The target was the twitching motility protein PilT from Cyanophyceae.

Target sequence: MYILNTDILLDVLKGNKQAIAWFSTLTEVPMITYTVFQELMEIVRNQEQVHQMFQFIAPLPIIWPTREESAKASAYYPQCLSYGLGSIDAEIAVCAIERSATLCTLNVKKYQVIPNLKVIKPYGRSVKEKTA

Starting minibinder sequence: SSSSSSSSSSDEEKEKSRAKLLEIIEEMVKVNVESAIESGMSFDDMIEMYEDLGEIFAKAMEIIDNQ

Computed backbone of the complex, before any changes:
Amino acid sequence: MYILNTDILLDVLKGNKQAIAWFSTLTEVPMITYTVFQELMEIVRNQEQVHQMFQFIAPLPIIWPTREESAKASAYYPQCLSYGLGSIDAEIAVCAIERSATLCTLNVKKYQVIPNLKVIKPYGRSVKEKTA
Amino acid sequence: SSSSSSSSSSDEEKEKSRAKLLEIIEEMVKVNVESAIESGMSFDDMIEMYEDLGEIFAKAMEIIDNQ
């Protein structure tokens, strides 16, 4: 089970071939958090982008943190804050850990300080160039 | 039909854009409500989900209207 971060979704929306190819290999529909959906709305500037984003997002399950999950994120805050991470990172970590899901991002290094969080880089332009 | 030209080309494009987005929005609501029911989401949490969706949808409509 995968949770997609904003950077992966932007690559798909821009027509990045590696992102689309990876997305097409999935046997289960990946999820996004409400926070990622909000971030995408801040980037959208015109009606064409609105339609493209909504057509892509509509079939994806959105994680809506329940009151119980929000309470768990609040209890997890001291650990996240001790690593210098904010409340959004605590929410993403709780959502992923509670679901035994893997966070997909191109910026794995940012999330390595969060214990028990599974993070992968699902594709990469620099990885292919350096594979020899 | 003197009134048949009541919508300009720009107004007609915005109306088509709104209608297309509304169809997508209805699908998104169905998917999210079905998922919430299957996962056993509480009624209070479902109300908050519906309000948050409405806020995002209002922002999307505002972008279309301002183009």
């Amino acid at each position: 089970m995968y949770i997609l971060n904003t950077d992966i979704l932007l690559d798909v929306l821009k027509g990045n071939k590696q992102a689309i190819a990876w997305f097409s290999t999935l046997t289960e529909v990946p999820m996004i958090t409400y926070t990622v959906f909000q971030e995408l709305m801040e980037i959208v500037r015109n009606q064409e982008q609105v339609h493209q984003m909504f057509q892509f997002i509509a079939p994806l399950p959105i994680i809506w943190p329940t009151r119980e999950e929000s309470a768990k994120a609040s209890a997890y805050y001291p650990q996240c804050l001790s690593y210098g991470l904010g409340s959004i990172d605590a929410e993403i970590a709780v959502c992923a850990i509670e679901r035994s899901a893997t966070l997909c991002t191109l910026n794995v290094k940012k999330y390595q300080v969060i214990p028990n969080l599974k993070v992968i880089k699902p594709y990469g332009r620099s990885v292919k160039e350096k594979t020899a | 039909s003197s009134s048949s030209s009541s919508s300009s080309s720009s107004d007609e494009e915005k109306e088509k854009s709104r209608a297309k987005l509304l169809e997508i929005i209805e699908e998104m609501v169905k998917v999210n409500v079905e998922s919430a029911i299957e996962s056993g989401m509480s009624f209070d949490d479902m109300i908050e989900m519906y309000e948050d969706l409405g806020e995002i949808f209002a922002k999307a409509m505002e972008i279309i209207d301002n183009q």

All structures and binding outcomes below were computed, and none was measured.

## Step 1: D52K

The prediction was that D52K strengthened binding. In the binder's second helix, both aspartate and lysine lay against target Y34 and W64. The partners did not change, but a longer side chain without a negative charge may have suited these aromatic rings better. This design became the reference, the base for further edits.

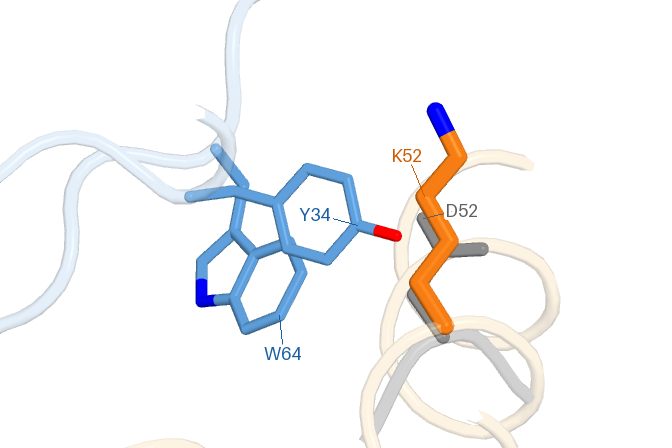
D52K beside target Y34 and W64, with the old side chain gray, the new one orange and target residues blue. Here and below, any dashes link polar atoms that lie close in one sampled model; some don't hold up in repeat predictions, and the text doesn't count them.

## Step 2: S35H and I56Y

The computed outcome of S35H with I56Y was a gain in binding. In the first helix, S35 had no steady partner, whereas H35 reached target P61. In the second, Y56 kept the isoleucine's contacts with target Y34, F37 and M41 and added a hydrogen bond to target Q38. Either edit could have supplied the gain, and both entered the reference.

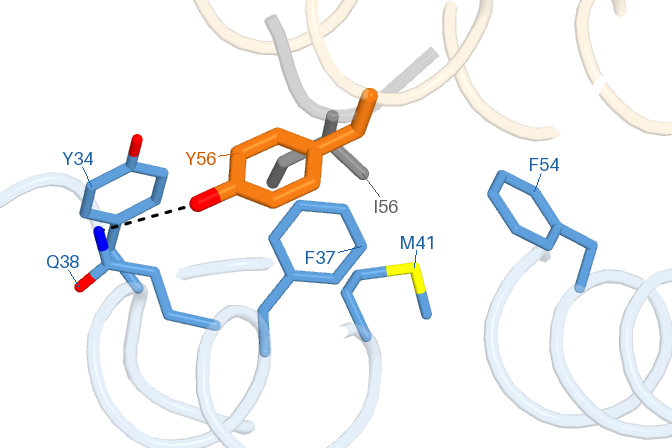
I56Y among target Y34, F37, Q38, M41 and F54.

## Step 3: K52W

Carrying K52W, the binder was predicted to be about as strong as the reference. Tryptophan retained target Y34 and W64 and added F37 and Q38, but binder L53 and Y56 each lost an aromatic partner, perhaps offsetting this. A positive charge therefore seemed unnecessary here. K52 stayed.

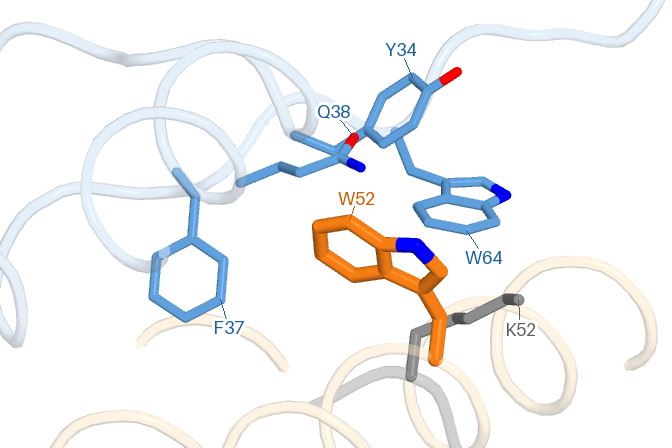
K52W beside target Y34, F37, Q38 and W64.

## Step 4: I63W

I63W was expected to weaken binding greatly. Near the end of the second helix, isoleucine had rested on target N46 and V50, while tryptophan touched V44 and V50. Binder S17 also lost a hydrogen bond to target H51. The large ring may have fitted poorly enough to disturb this end of the interface, and I63 was kept.

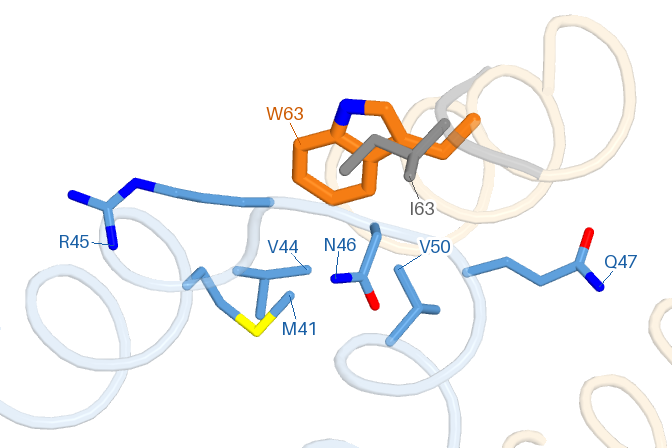
I63W near target V44, N46 and V50.

## Step 5: N32Q

The modelled outcome of N32Q was stronger binding. In the first helix, asparagine had touched target I62 and hydrogen-bonded to its backbone. Glutamine kept both interactions, added hydrogen bonds to the target's L60 backbone and to W64, and lay against W64 as well. Its extra methylene probably brought the amide within reach of these partners. Q32 joined the reference.

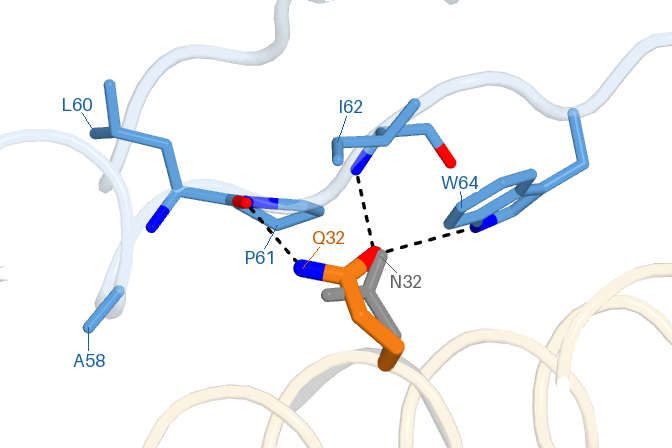
N32Q beside target L60, P61, I62 and W64.

## Step 6: S17Q

With S17Q, predicted binding was much like that of the reference. This first-helix serine had hydrogen-bonded to target Q47 and H51. Glutamine touched both but bonded only to H51, apparently an even trade, so S17 remained.

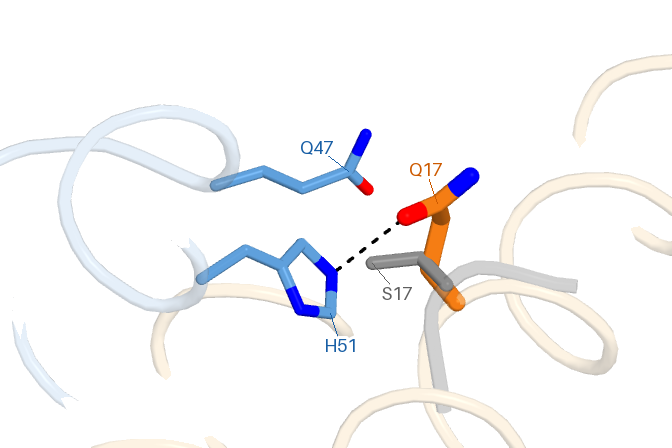
S17Q next to target Q47 and H51.

## Step 7: Y56N

The prediction was that Y56N left binding essentially unchanged. Asparagine gave up the tyrosine's contact with target M41, but still touched target F37 and hydrogen-bonded to both Y34 and Q38. The added polar contact may have compensated for the missing ring. The reference kept Y56.

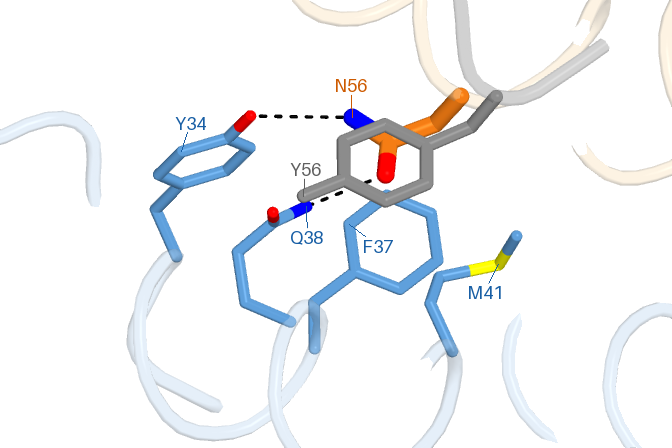
Y56N among target Y34, F37, Q38 and M41.

## Step 8: F57Y

The computed outcome of F57Y was no real change in binding. The second-helix phenylalanine had leaned on target F54, whereas tyrosine found no lasting partner. Binder I25 now reached F54, possibly making up for it, while binder Y56 lost its hydrogen bond to target Q38. F57 was retained.

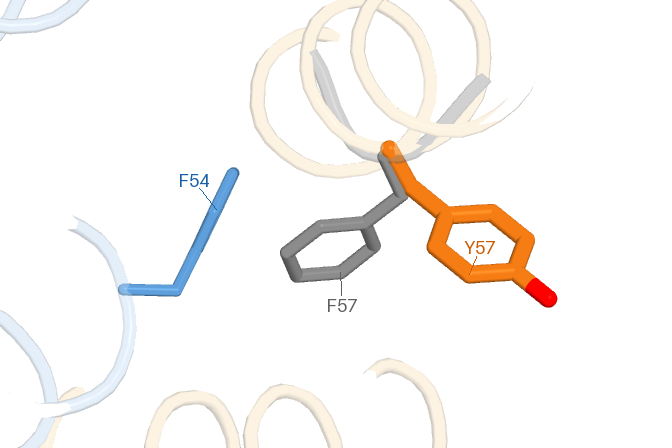
F57Y near target F54.

## Step 9: I63F and I64R

Carrying I63F and I64R, the binder was predicted to be far weaker than the reference. Phenylalanine traded the isoleucine's nonpolar partners, target V44 and V50, for R45 and Q47. Binder position 64 only grazed the target before and after. This cast suspicion on I63F, although the edits were not tested apart. Both were dropped.

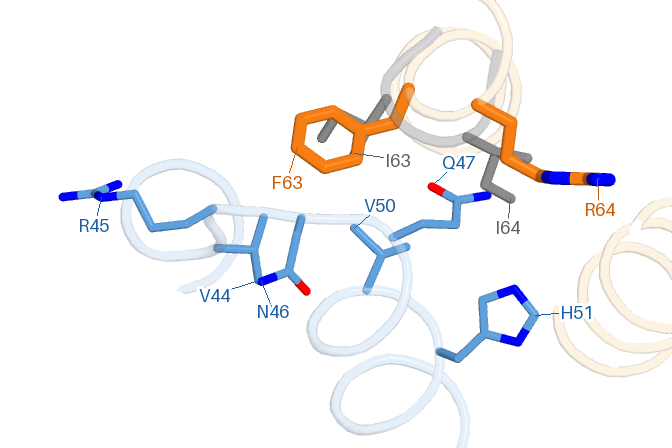
I63F and I64R beside target V44, R45, N46, Q47 and V50.

## Step 10: Q32M

Q32M was expected to weaken binding sharply. Methionine still touched target I62, but lost the hydrogen bonds to the target's L60 and I62 backbone and all contact with W64. Since methionine is about as long as glutamine, the amide appeared to matter as well as the reach. Q32 stayed.

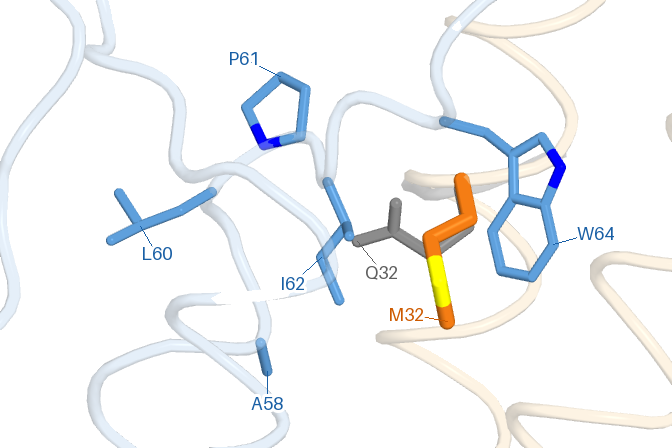
Q32M beside target L60, P61, I62 and W64.

## Step 11: M41W and I63T

The modelled outcome of M41W with I63T was a loss of binding. In the binder's loop, W41 touched target W64 and T66 just as methionine had. The smaller, more polar T63 kept target N46 and V50 but lost V44, and binder Q32 parted from target W64. Either edit could have been responsible, and neither was kept.

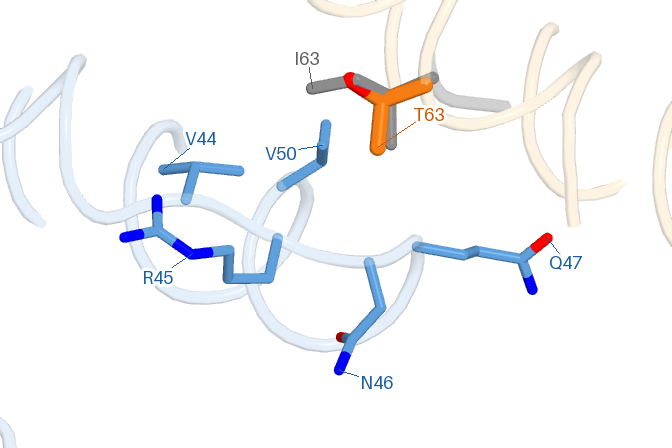
I63T near target V44, N46 and V50.

## Step 12: E27W and L53P

With E27W and L53P, predicted binding fell far below the reference. First-helix E27 had only brushed target A58, while second-helix L53 had rested on target W64. The variant could not be placed reliably on the target, leaving no new contacts to interpret. Proline may have disrupted the helix, though its effect was not isolated. Both edits were discarded.

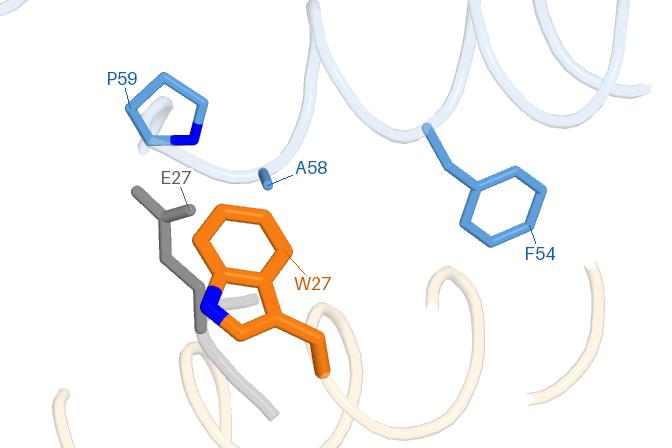
E27W near target F54, A58 and P59, with the variant laid onto the reference's pose.

## Step 13: L21K

The prediction was that L21K greatly weakened binding. This first-helix leucine had sat against target V50 and F54, and with lysine no trustworthy arrangement of the complex emerged. Burying a charge against that nonpolar patch was a plausible cause. L21 remained.

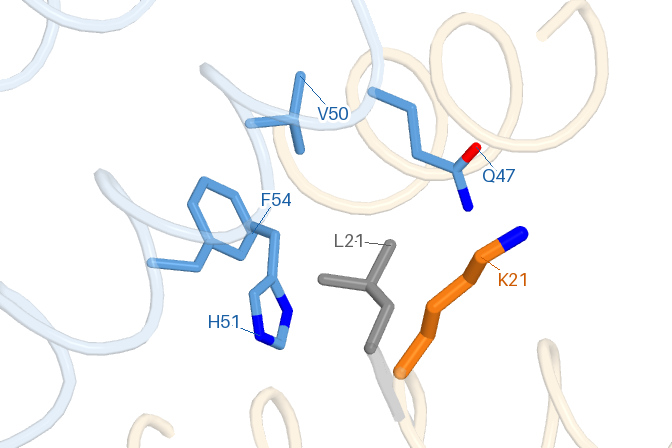
L21K near target Q47, V50, H51 and F54.

## Step 14: I63E

The computed outcome of I63E was a large loss of binding. Glutamate left target V44, N46 and V50 and touched only Q47, while binder S17 lost its hydrogen bonds to target Q47 and H51. A carboxylate was probably a poor match for the two valines. The edit was dropped.

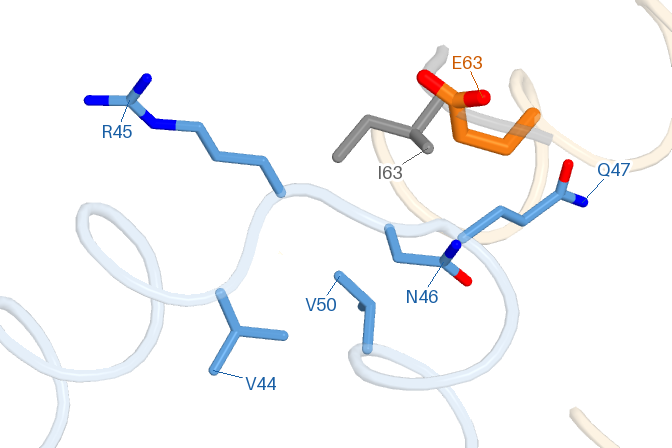
I63E beside target V44, N46, Q47 and V50.

## Step 15: A60E and I63V

Carrying A60E and I63V, the binder was expected to be much weaker than the reference. Second-helix A60 had fitted against target V50 and F54, one turn from binder I63. The variant's placement was too uncertain to give contacts. A larger, charged residue at 60 seemed the likelier problem, but shortening I63 could also have contributed. Neither edit was carried forward.

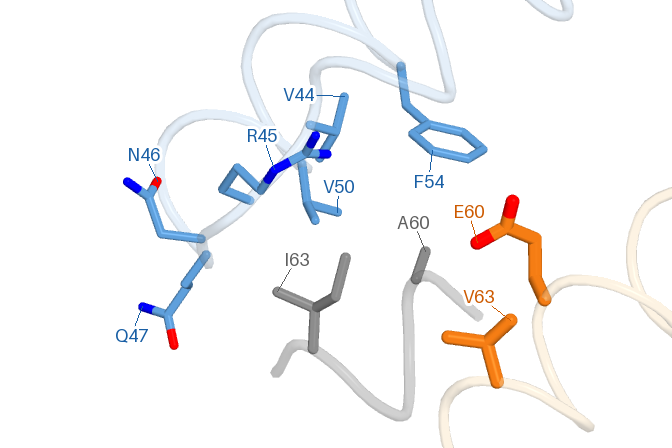
A60E and I63V near target V44, N46, V50 and F54, with the variant laid onto the reference's pose.

## Step 16: L53M

L53M was predicted to leave binding about the same. Methionine lay on target W64 as leucine had, suggesting that either nonpolar side chain could cover the ring. The reference kept L53.

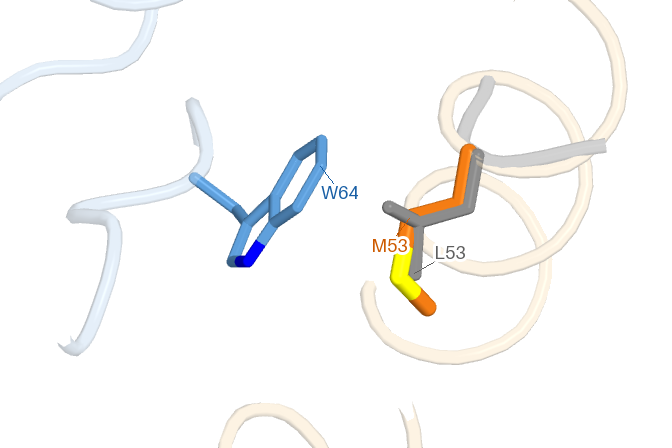
L53M against target W64.

## Step 17: Y56R

The modelled outcome of Y56R was weaker binding. Arginine touched target F37, Q38 and M41 and formed a salt bridge with E42. However, it lacked the contact with target Y34 that tyrosine and asparagine had both made, and binder Q32 lost its hold on target W64. Those losses may have outweighed the new charge pair. Y56 stayed.

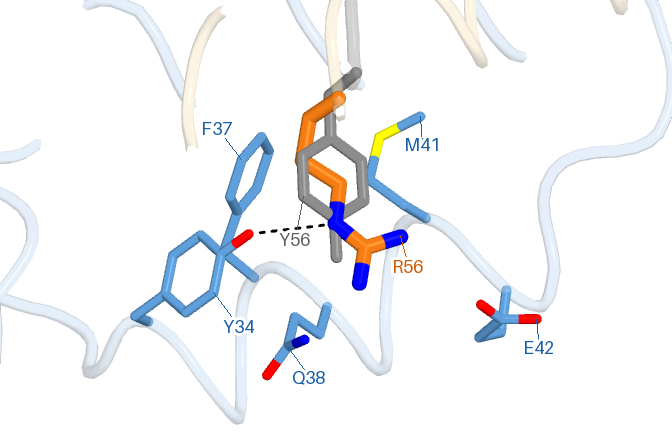
Y56R among target Y34, F37, Q38, M41 and E42.

## Step 18: L21R

With L21R, the binder was predicted to be far weaker than the reference. As with lysine, no dependable complex was obtained once the leucine facing target V50 and F54 was replaced. This again suggested that the patch rejected a long, charged side chain. L21 was kept.

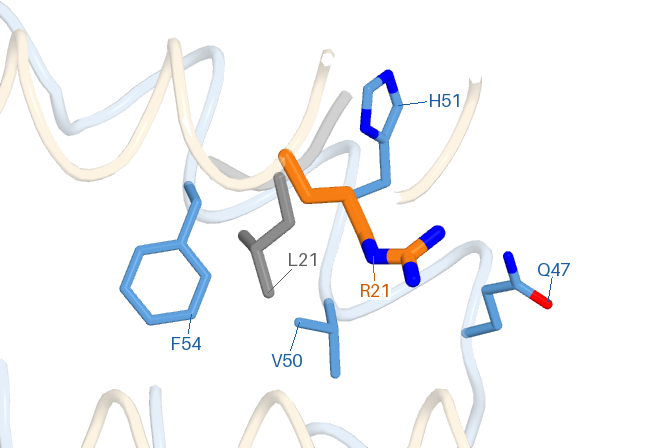
L21R near target Q47, V50, H51 and F54.

## Step 19: F57L

The prediction was that F57L made no real difference to binding. Leucine lost the phenylalanine's contact with target F54, and binder I25 picked up that residue, as it had with F57Y. The ring at 57 thus appeared dispensable. The reference was unchanged.

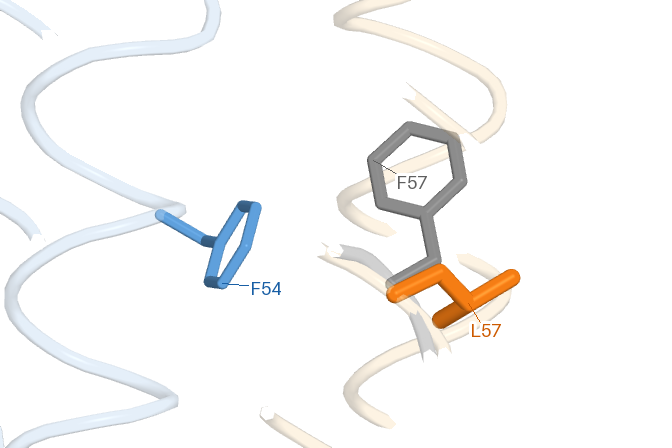
F57L near target F54.

## The final design

The best design carried N32Q, S35H, D52K and I56Y. It was predicted to bind far better than the starting design, with a confidently modelled interface.

Final sequence: SSSSSSSSSSDEEKEKSRAKLLEIIEEMVKVQVEHAIESGMSFDDMIEMYEKLGEYFAKAMEIIDNQ

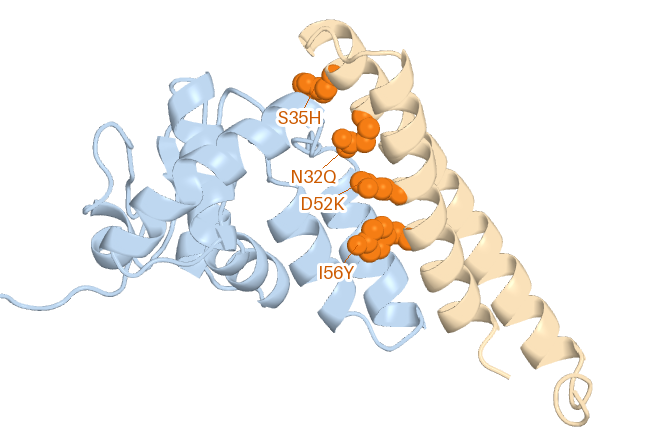
The final complex, with the target pale blue, the binder pale orange and the side chains changed from the start as orange spheres.

## What the predictions favored for PilT

Around target V44, V50 and F54, the predictions favored nonpolar binder side chains of modest size: L21, A60 and I63, with I24 and M28 also covering F54. Positive charge at binder position 21, and tryptophan or glutamate at 63, were the clearest things to avoid. Every variant that replaced I63 fared worse, although several carried a second edit.

Along target L60 to W64, they favored glutamine at binder position 32, whose amide reached both the backbone and the tryptophan. Target W64 was also suited by leucine or methionine at binder position 53, and by lysine or tryptophan rather than aspartate at 52. Binder H35 added contact with target P61, though its own contribution was not separated.

Facing target Y34, F37 and Q38, binder position 56 did about equally well with tyrosine or asparagine, both neutral hydrogen-bonding residues, while arginine was disfavored despite its salt bridge. Binder positions 17 and 57 tolerated the replacements tried, and proline within the second helix was probably best avoided.